Our target was a DUF7668 domain-containing protein from Alphaproteobacteria, possibly just one domain of it, with this sequence: MLTTDVETTIRRIIVAVSMGDYRSAFAEVGQSRCSAEDLSRAISDYGRAFSAPPFDDWDVVAVGNEVGREWSVRAPLWSQSEGGRSDLELRLTVVEVDGATSIELDDILVA

The binder was a nanobody, which started out as: EVQLVESGGGLVQAGGSLRLSCVASGITIDDLLLAWYRQPPGNERDWVATIFGDSTYYADSVKGRFTVSRDNAKNTLYLQMNSLEPEDTATYYCWDNDTRIWGQGTLVTVSS

Modelled complex:
């Protein structure tokens, strides 16, 4: 289960990406497999306006490994015109190493 | 107990300006993800603006007209609203993402 601090960070990443502020998104992650161009293209191709922050019974889907040190995370962007959760999502990996947590941005895609 | 209290609403003519305030108590706003929402009469609540760190974000319908800011010394979030339109008529709420609490709201009415 992800900590509250990590969940808040993921929400900041979602907001930044949704609004085209890729610099702020990258500042929140340890590394990214996506460029700003990749993110911009995915958002432009999707063609819907996104909003932030996500409201509440919607949750980030996180699947941990057996030792609880790595989580695969699916984080949908939020589109009010679609009634909330969109089909466009970020794929993230959260890793705990030596008591420190880092977040990797892996992909942006339609689920 | 964490509280958010909005103020500054009122009646204004189209083209006018208002500044809304949201005073926080029980928490310090310095690093929080804070937002303004609005609920037009008879409609769902809509996102307006978000601030976290030094970053600000706006809904397309208010870009260039509204500015969100904070004053850490007064523990207060602001929304400066310029070039108001009748479509901006709504109850405005501030929201804190960490505690997930809402303020009680302040009504803005924009007359033509």
């Amino acid at each position: 289960m992800l900590t509250t601090d990590v969940e808040t960070t993921i929400r900041r990443i979602i907001v930044a990406v949704s609004m085209g502020d890729y610099r702020s998104a990258f500042a929140e992650v340890g590394q990214s497999r996506c460029s700003a161009e990749d993110l911009s293209r995915a958002i432009s191709d999707y063609g819907r306006a996104f909003s932030a922050p996500p409201f509440d019974d919607w949750d980030v889907v996180a699947v941990g490994n057996e030792v609880g040190r790595e989580w695969s995370v699916r984080a949908p962007l939020w589109s009010q015109s679609e009634g909330g959760r969109s089909d466009l999502e970020l794929r993230l990996t959260v890793v705990e190493v030596d008591g420190a947590t880092s977040i990797e941005l892996d992909d942006i895609l339609v689920a | 107990e964490v509280q958010l209290v909005e103020s500054g609403g009122g009646l204004v003519q189209a083209g006018g300006s208002l500044r809304l305030s949201c005073v926080a108590s029980g928490i310090t706003i310095d690093d929080l993800l804070l937002a303004w929402y609005r609920q037009p009469p008879g409609n769902e609540r809509d996102w307006v603006a978000t601030i976290f760190g030094d970053s600000t974000y706006y809904a397309d319908s208010v870009k260039g007209r509204f500015t969100v800011s904070r004053d850490n010394a007064k523990n207060t979030l602001y929304l400066q609203m310029n070039s108001l339109e009748p479509e901006d008529t709504a109850t405005y709420y501030c929201w804190d993402n960490d505690t997930r609490i809402w303020g009680q709201g302040t009504l803005v009415t924009v007359s033509s």

The site in question had a helical part, made of target residues T4, E7, T8, R11, R12, V15, A16, M19 and S24, and a loop part, made of D21, A49, S51, A52, P53, P54, F55 and Q80. Positions here run sequentially along each chain, without any antibody numbering scheme. Every structure and outcome you will see was computed, and none was tested at the bench.

Each design was built on the best one so far, which I'll call the parent sequence, and compared with it. At the outset, the nanobody could not be placed on the target with any confidence.

The first design swapped F to H at position 52, in the binder's CDR2. The predicted effect was negative. Histidine made the ring smaller and more polar, but neither version had a reliable pose, so no contact could account for the decline. We kept F52.

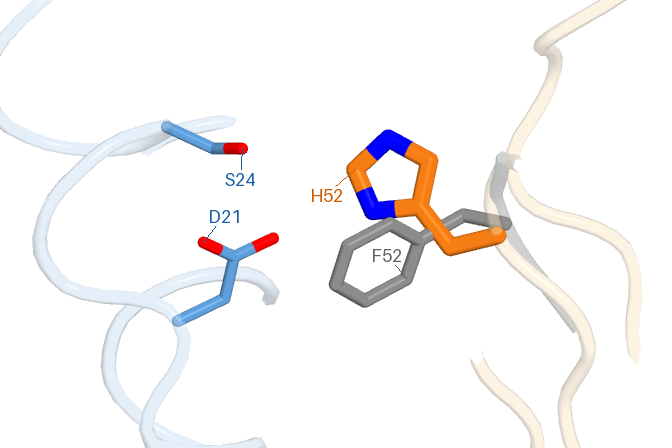
F to H at position 52 near target D21 and S24, with the old binder laid onto the new pose, the old side chain in gray, the new one in orange and target residues in blue. Only one of the repeated predictions is pictured each time, with dashes for its possible hydrogen bonds; the discussion ignores those that don't recur across predictions.

Next came S to N at position 55 and Y to E at position 57, both in CDR2, with N to H at position 97 in CDR3. The modelled interaction got weaker. The placement remained uncertain, and with the swaps made together, none could be singled out. All were dropped.

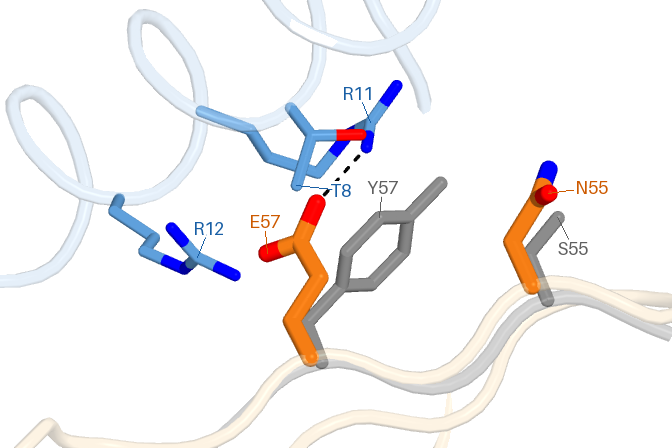
Y to E at position 57 and S to N at position 55, with target T8, R11 and R12 and the old binder laid onto the new pose.

On its own, S to I at position 55 was predicted to be harmless, though no help either. A small hydroxyl side chain became a branched hydrophobic one, and the nanobody still found no settled position. The parent sequence stayed as it was.

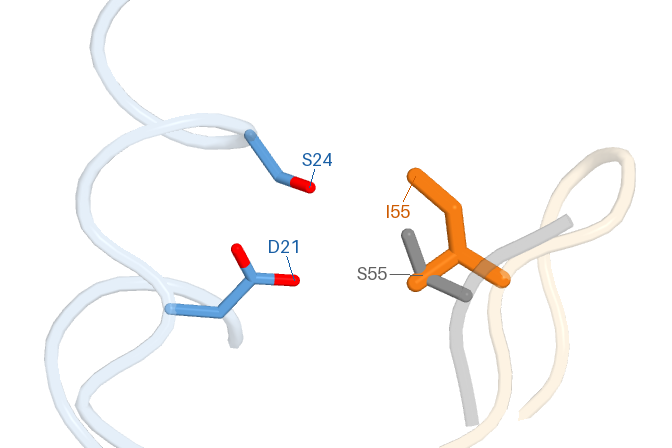
S to I at position 55, with target D21 and S24.

Then we had N to R at position 97, which was computed to be unfavorable. A long, positive side chain might have been unwelcome near the target's R11 and R12, but without a trustworthy pose that was only a guess. The swap was discarded.

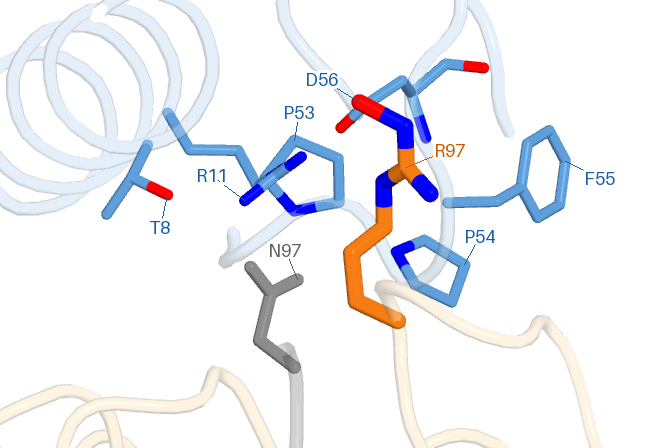
N to R at position 97, with target T8, R11 and the loop from P53 to D56.

T to N at position 50, in CDR2, was predicted to be harmful. It exchanged a branched alcohol for an amide, and again there were no dependable contacts to explain the result. T50 stayed.

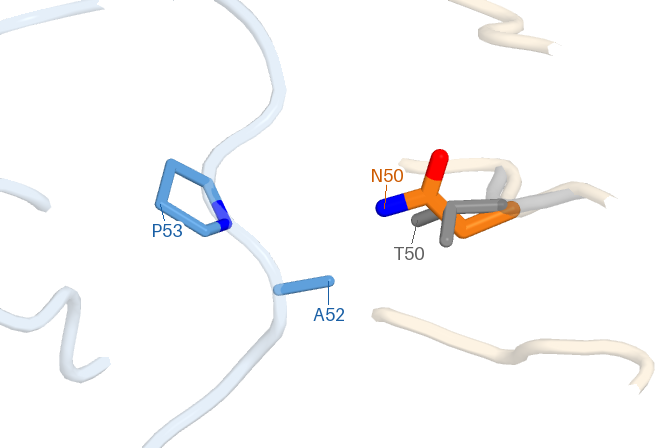
T to N at position 50, with target A52 and P53 and the old binder laid onto the new pose.

Another design combined F to I at position 52, S to E at position 55 and Y to F at position 57. Their joint predicted effect was negative. CDR2 lost a ring and its hydroxyls at these positions and gained a charge, but the pose stayed unresolved and the changes could not be separated. We still had the starting sequence.

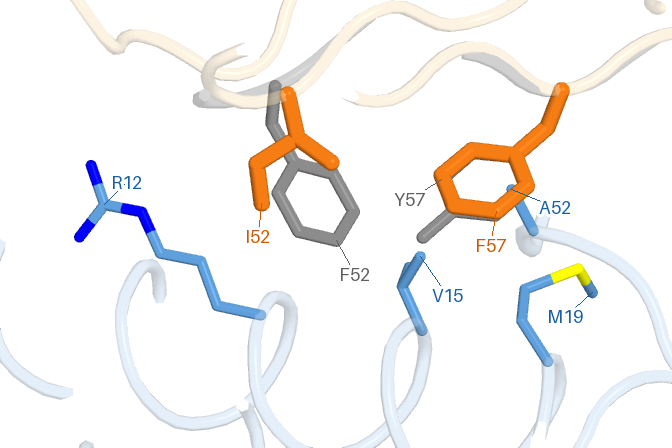
Y to F at position 57 and F to I at position 52, with target R12, V15, M19 and A52 and the old binder laid onto the new pose.

In CDR1, the swap was L to M at position 33, and the modelled interaction got stronger. Where leucine had given no reliable placement, the nanobody now settled with M33 against the target's R12. Arginine has a hydrocarbon stem beneath its charged tip, and a flexible, unbranched methionine may have fitted along it more easily. This design became the parent sequence.

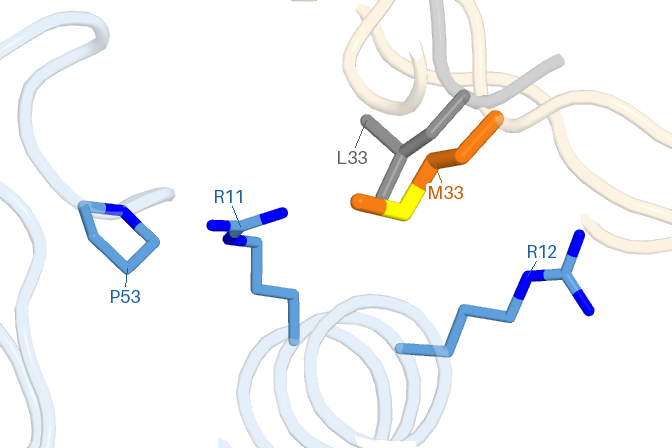
L to M at position 33, with target R11, R12 and P53.

On that background, N to D at position 97 was computed to be strongly favorable. N97 had simply rested against the target's R11. D97 kept that contact and added a salt bridge to it, while also packing against the target's T8 and hydrogen bonding to it. Nearby, the binder's R100 gained a salt bridge to the target's E7.

Notice that asparagine and aspartate are almost the same shape. The likely difference was therefore the charge, which gave R11 a partner and may have helped seat the rest of CDR3 along the helix. We carried D97 forward.

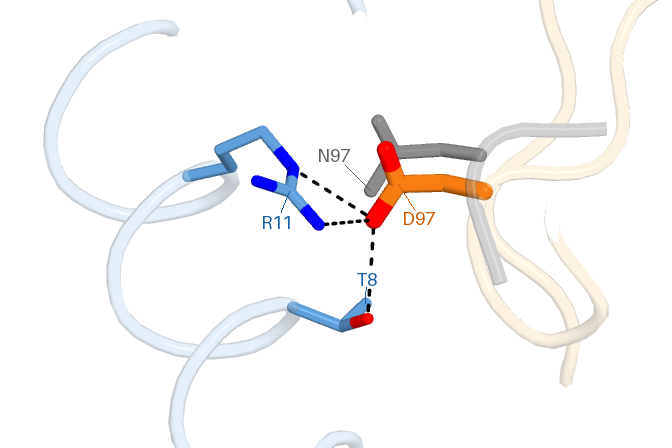
N to D at position 97, with target T8 and R11.

D to S at position 97 followed, and the modelled interaction got much weaker. In place of aspartate's contacts with the target's T8 and R11, there was no longer a dependable pose at all. Serine can hydrogen bond, but it is shorter and uncharged, and that apparently was not enough. D97 was retained.

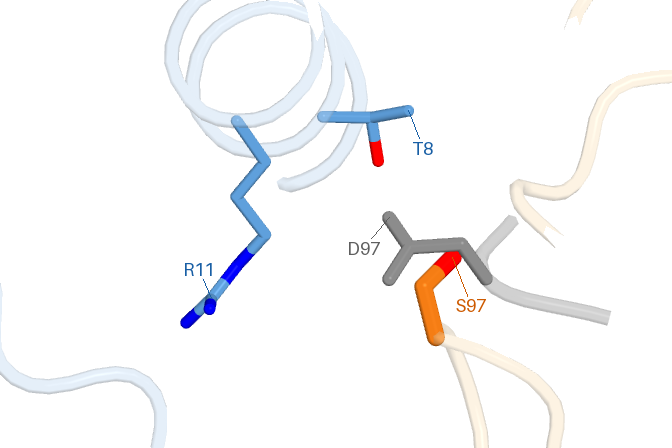
D to S at position 97, with target T8 and R11.

Further along CDR3, R to D at position 100 was predicted to be very harmful. R100 had paired with the target's E7, while sitting close to the like charge of R11. D100 gave up that pairing and only grazed the target's D56. The binder also lost M33's packing against R12 and D97's hydrogen bond to T8. I would infer that the bridge to E7 was worth more than relief from R11, and that an acid was a poor neighbor for E7. We kept the arginine.

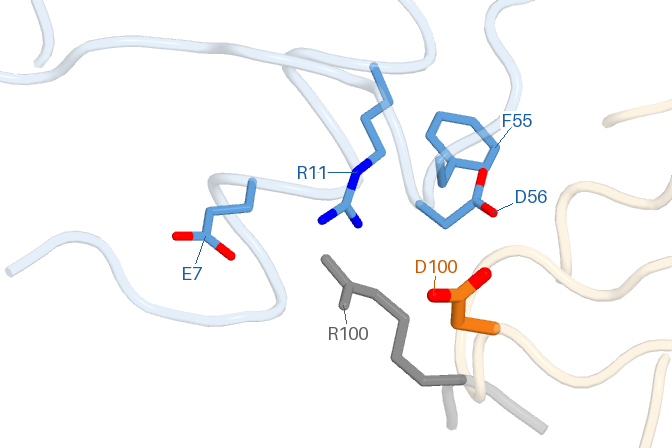
R to D at position 100, with target E7, R11, F55 and D56.

Back in CDR2, F to M at position 52 had an essentially neutral predicted effect. Methionine lay against the target's R12 as phenylalanine had, so that contact did not seem to need a ring. The binder's Y57 lost its packing on A16, and D97 lost its hydrogen bond to T8, with little overall consequence. The parent sequence was unchanged.

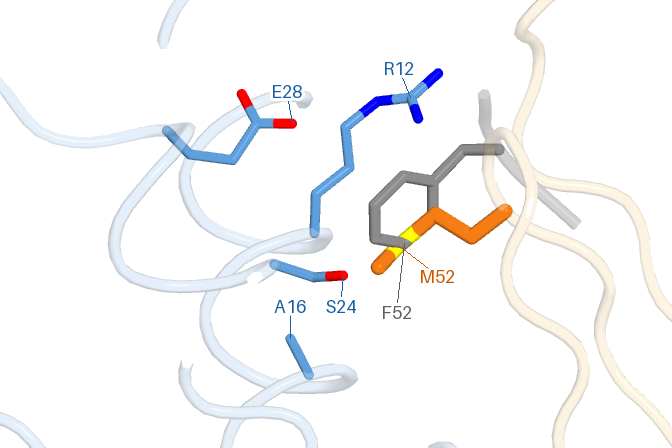
F to M at position 52, with target R12, A16, S24 and E28.

What about D to E at position 97? That was computed to be highly unfavorable. The charge was the same, yet E97 only brushed the target's T8 and R11, without aspartate's salt bridge or hydrogen bond. The extra methylene probably put the carboxylate out of register with its partners, so length seemed to matter along with charge. Aspartate stayed.

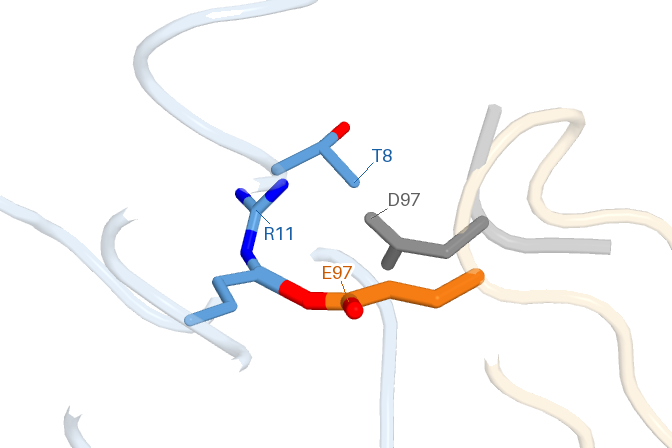
D to E at position 97, with target T8 and R11.

The next design took F to L at position 52, S to Y at position 55 and, in CDR3, D to Q at position 98. The predicted effect was strongly negative. In the parent sequence, F52 had leaned on the target's R12, S55 had hydrogen bonded to S24, and D98 had sat near the like charge of D5. Now the nanobody had no reliable placement. Removing that possible repulsion did not rescue the combination, and we could not tell which swap did the damage. None was kept.

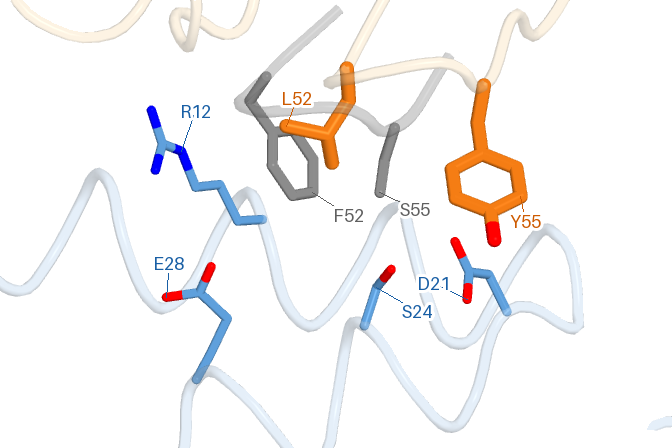
S to Y at position 55 and F to L at position 52, with target R12, D21, S24 and E28.

F to P at position 52, made alone, was predicted to be helpful. Both residues packed against the target's R12, so the contacts did not explain the gain. Proline restricts the backbone, and it may have held CDR2 in a suitable shape, but that was conjecture. P52 entered the parent sequence.

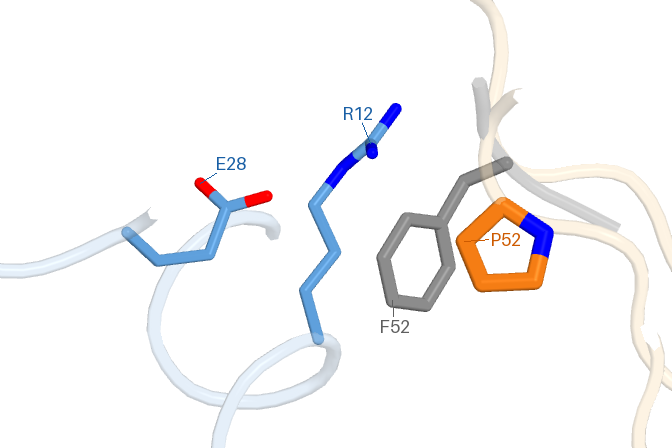
F to P at position 52, with target R12 and E28.

Then came D to N at position 31 and L to N at position 32, in CDR1, together with S to M at position 55. The modelled interaction got stronger. Position 31 kept its hydrogen bond to the target's R12, a backbone contact that did not require an acidic side chain. Position 32 made only glancing contact with R12, before and after. S55 had hydrogen bonded to the target's D21 and S24, whereas M55 scarcely reached them. These contacts offered no reason for the gain, and no single swap could take the credit. All were carried forward.

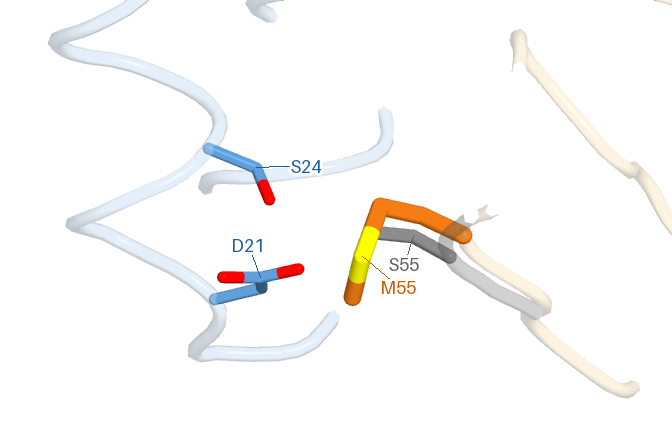
S to M at position 55, with target D21 and S24.

With R to S at position 100, the modelled interaction became far weaker. R100 had packed against the target's T4 and bridged to E7, while serine made no lasting contact with the target. Since even a neutral replacement fared badly, the trouble with aspartate here had probably been more than repulsion: both swaps removed arginine's reach and positive charge. R100 remained.

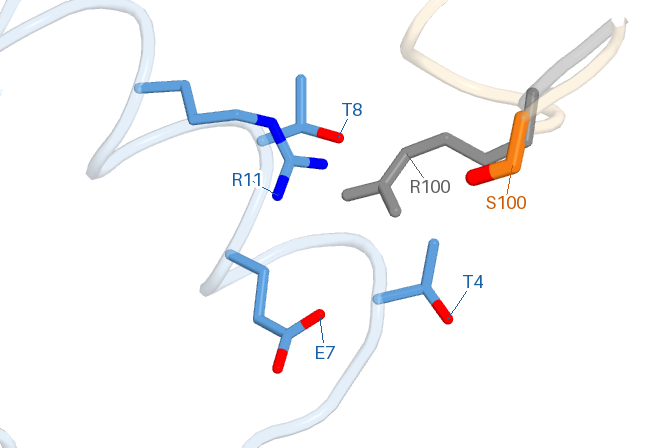
R to S at position 100, with target T4, E7, T8 and R11.

The best design overall was thus the one carrying N31, N32, M33, P52, M55 and D97. It had a confidently modelled interface and a far more favorable predicted interaction than the start, and its sequence was: EVQLVESGGGLVQAGGSLRLSCVASGITIDNNMLAWYRQPPGNERDWVATIPGDMTYYADSVKGRFTVSRDNAKNTLYLQMNSLEPEDTATYYCWDDDTRIWGQGTLVTVSS

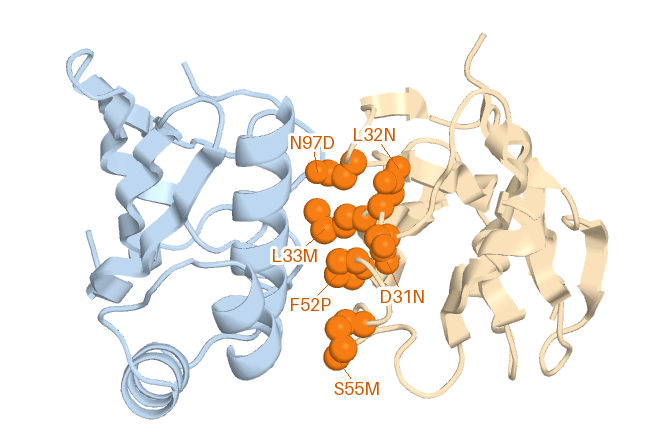
The whole final complex, with the target in pale blue, the binder in pale orange and the side chains that differ from the start as orange spheres.

So what did this target want from a binder? Above all, the predictions favored complementary charges along its helix: a short acid at binder position 97, meeting T8 and R11, and a long, positive side chain at position 100, reaching T4 and E7. Around the target's R12, they favored methionine at position 33, which also packed on R11, and proline at position 52, with a backbone hydrogen bond from position 31.

The rest of the modelled interface was largely aromatic. The binder's Y57 covered the target's V15, A16, M19 and D21 and hydrogen bonded to D21. From the framework, W47 lay against M19, S51 and A52, and D60 against Q80. The binder's Y37, W95 and W102 gathered on the target's F55. None of these was swapped alone, so their individual worth remained unknown.

The predictions argued most strongly against serine or glutamate at position 97, and against aspartate or serine at position 100. Arginine at 97, histidine at 52 and asparagine at 50 also fared poorly, though before any pose was secure. Position 55 could give up its hydrogen bonds in an improved design, whereas the charged pair in CDR3 was favored just as it stood, D97 facing R11 and R100 facing E7.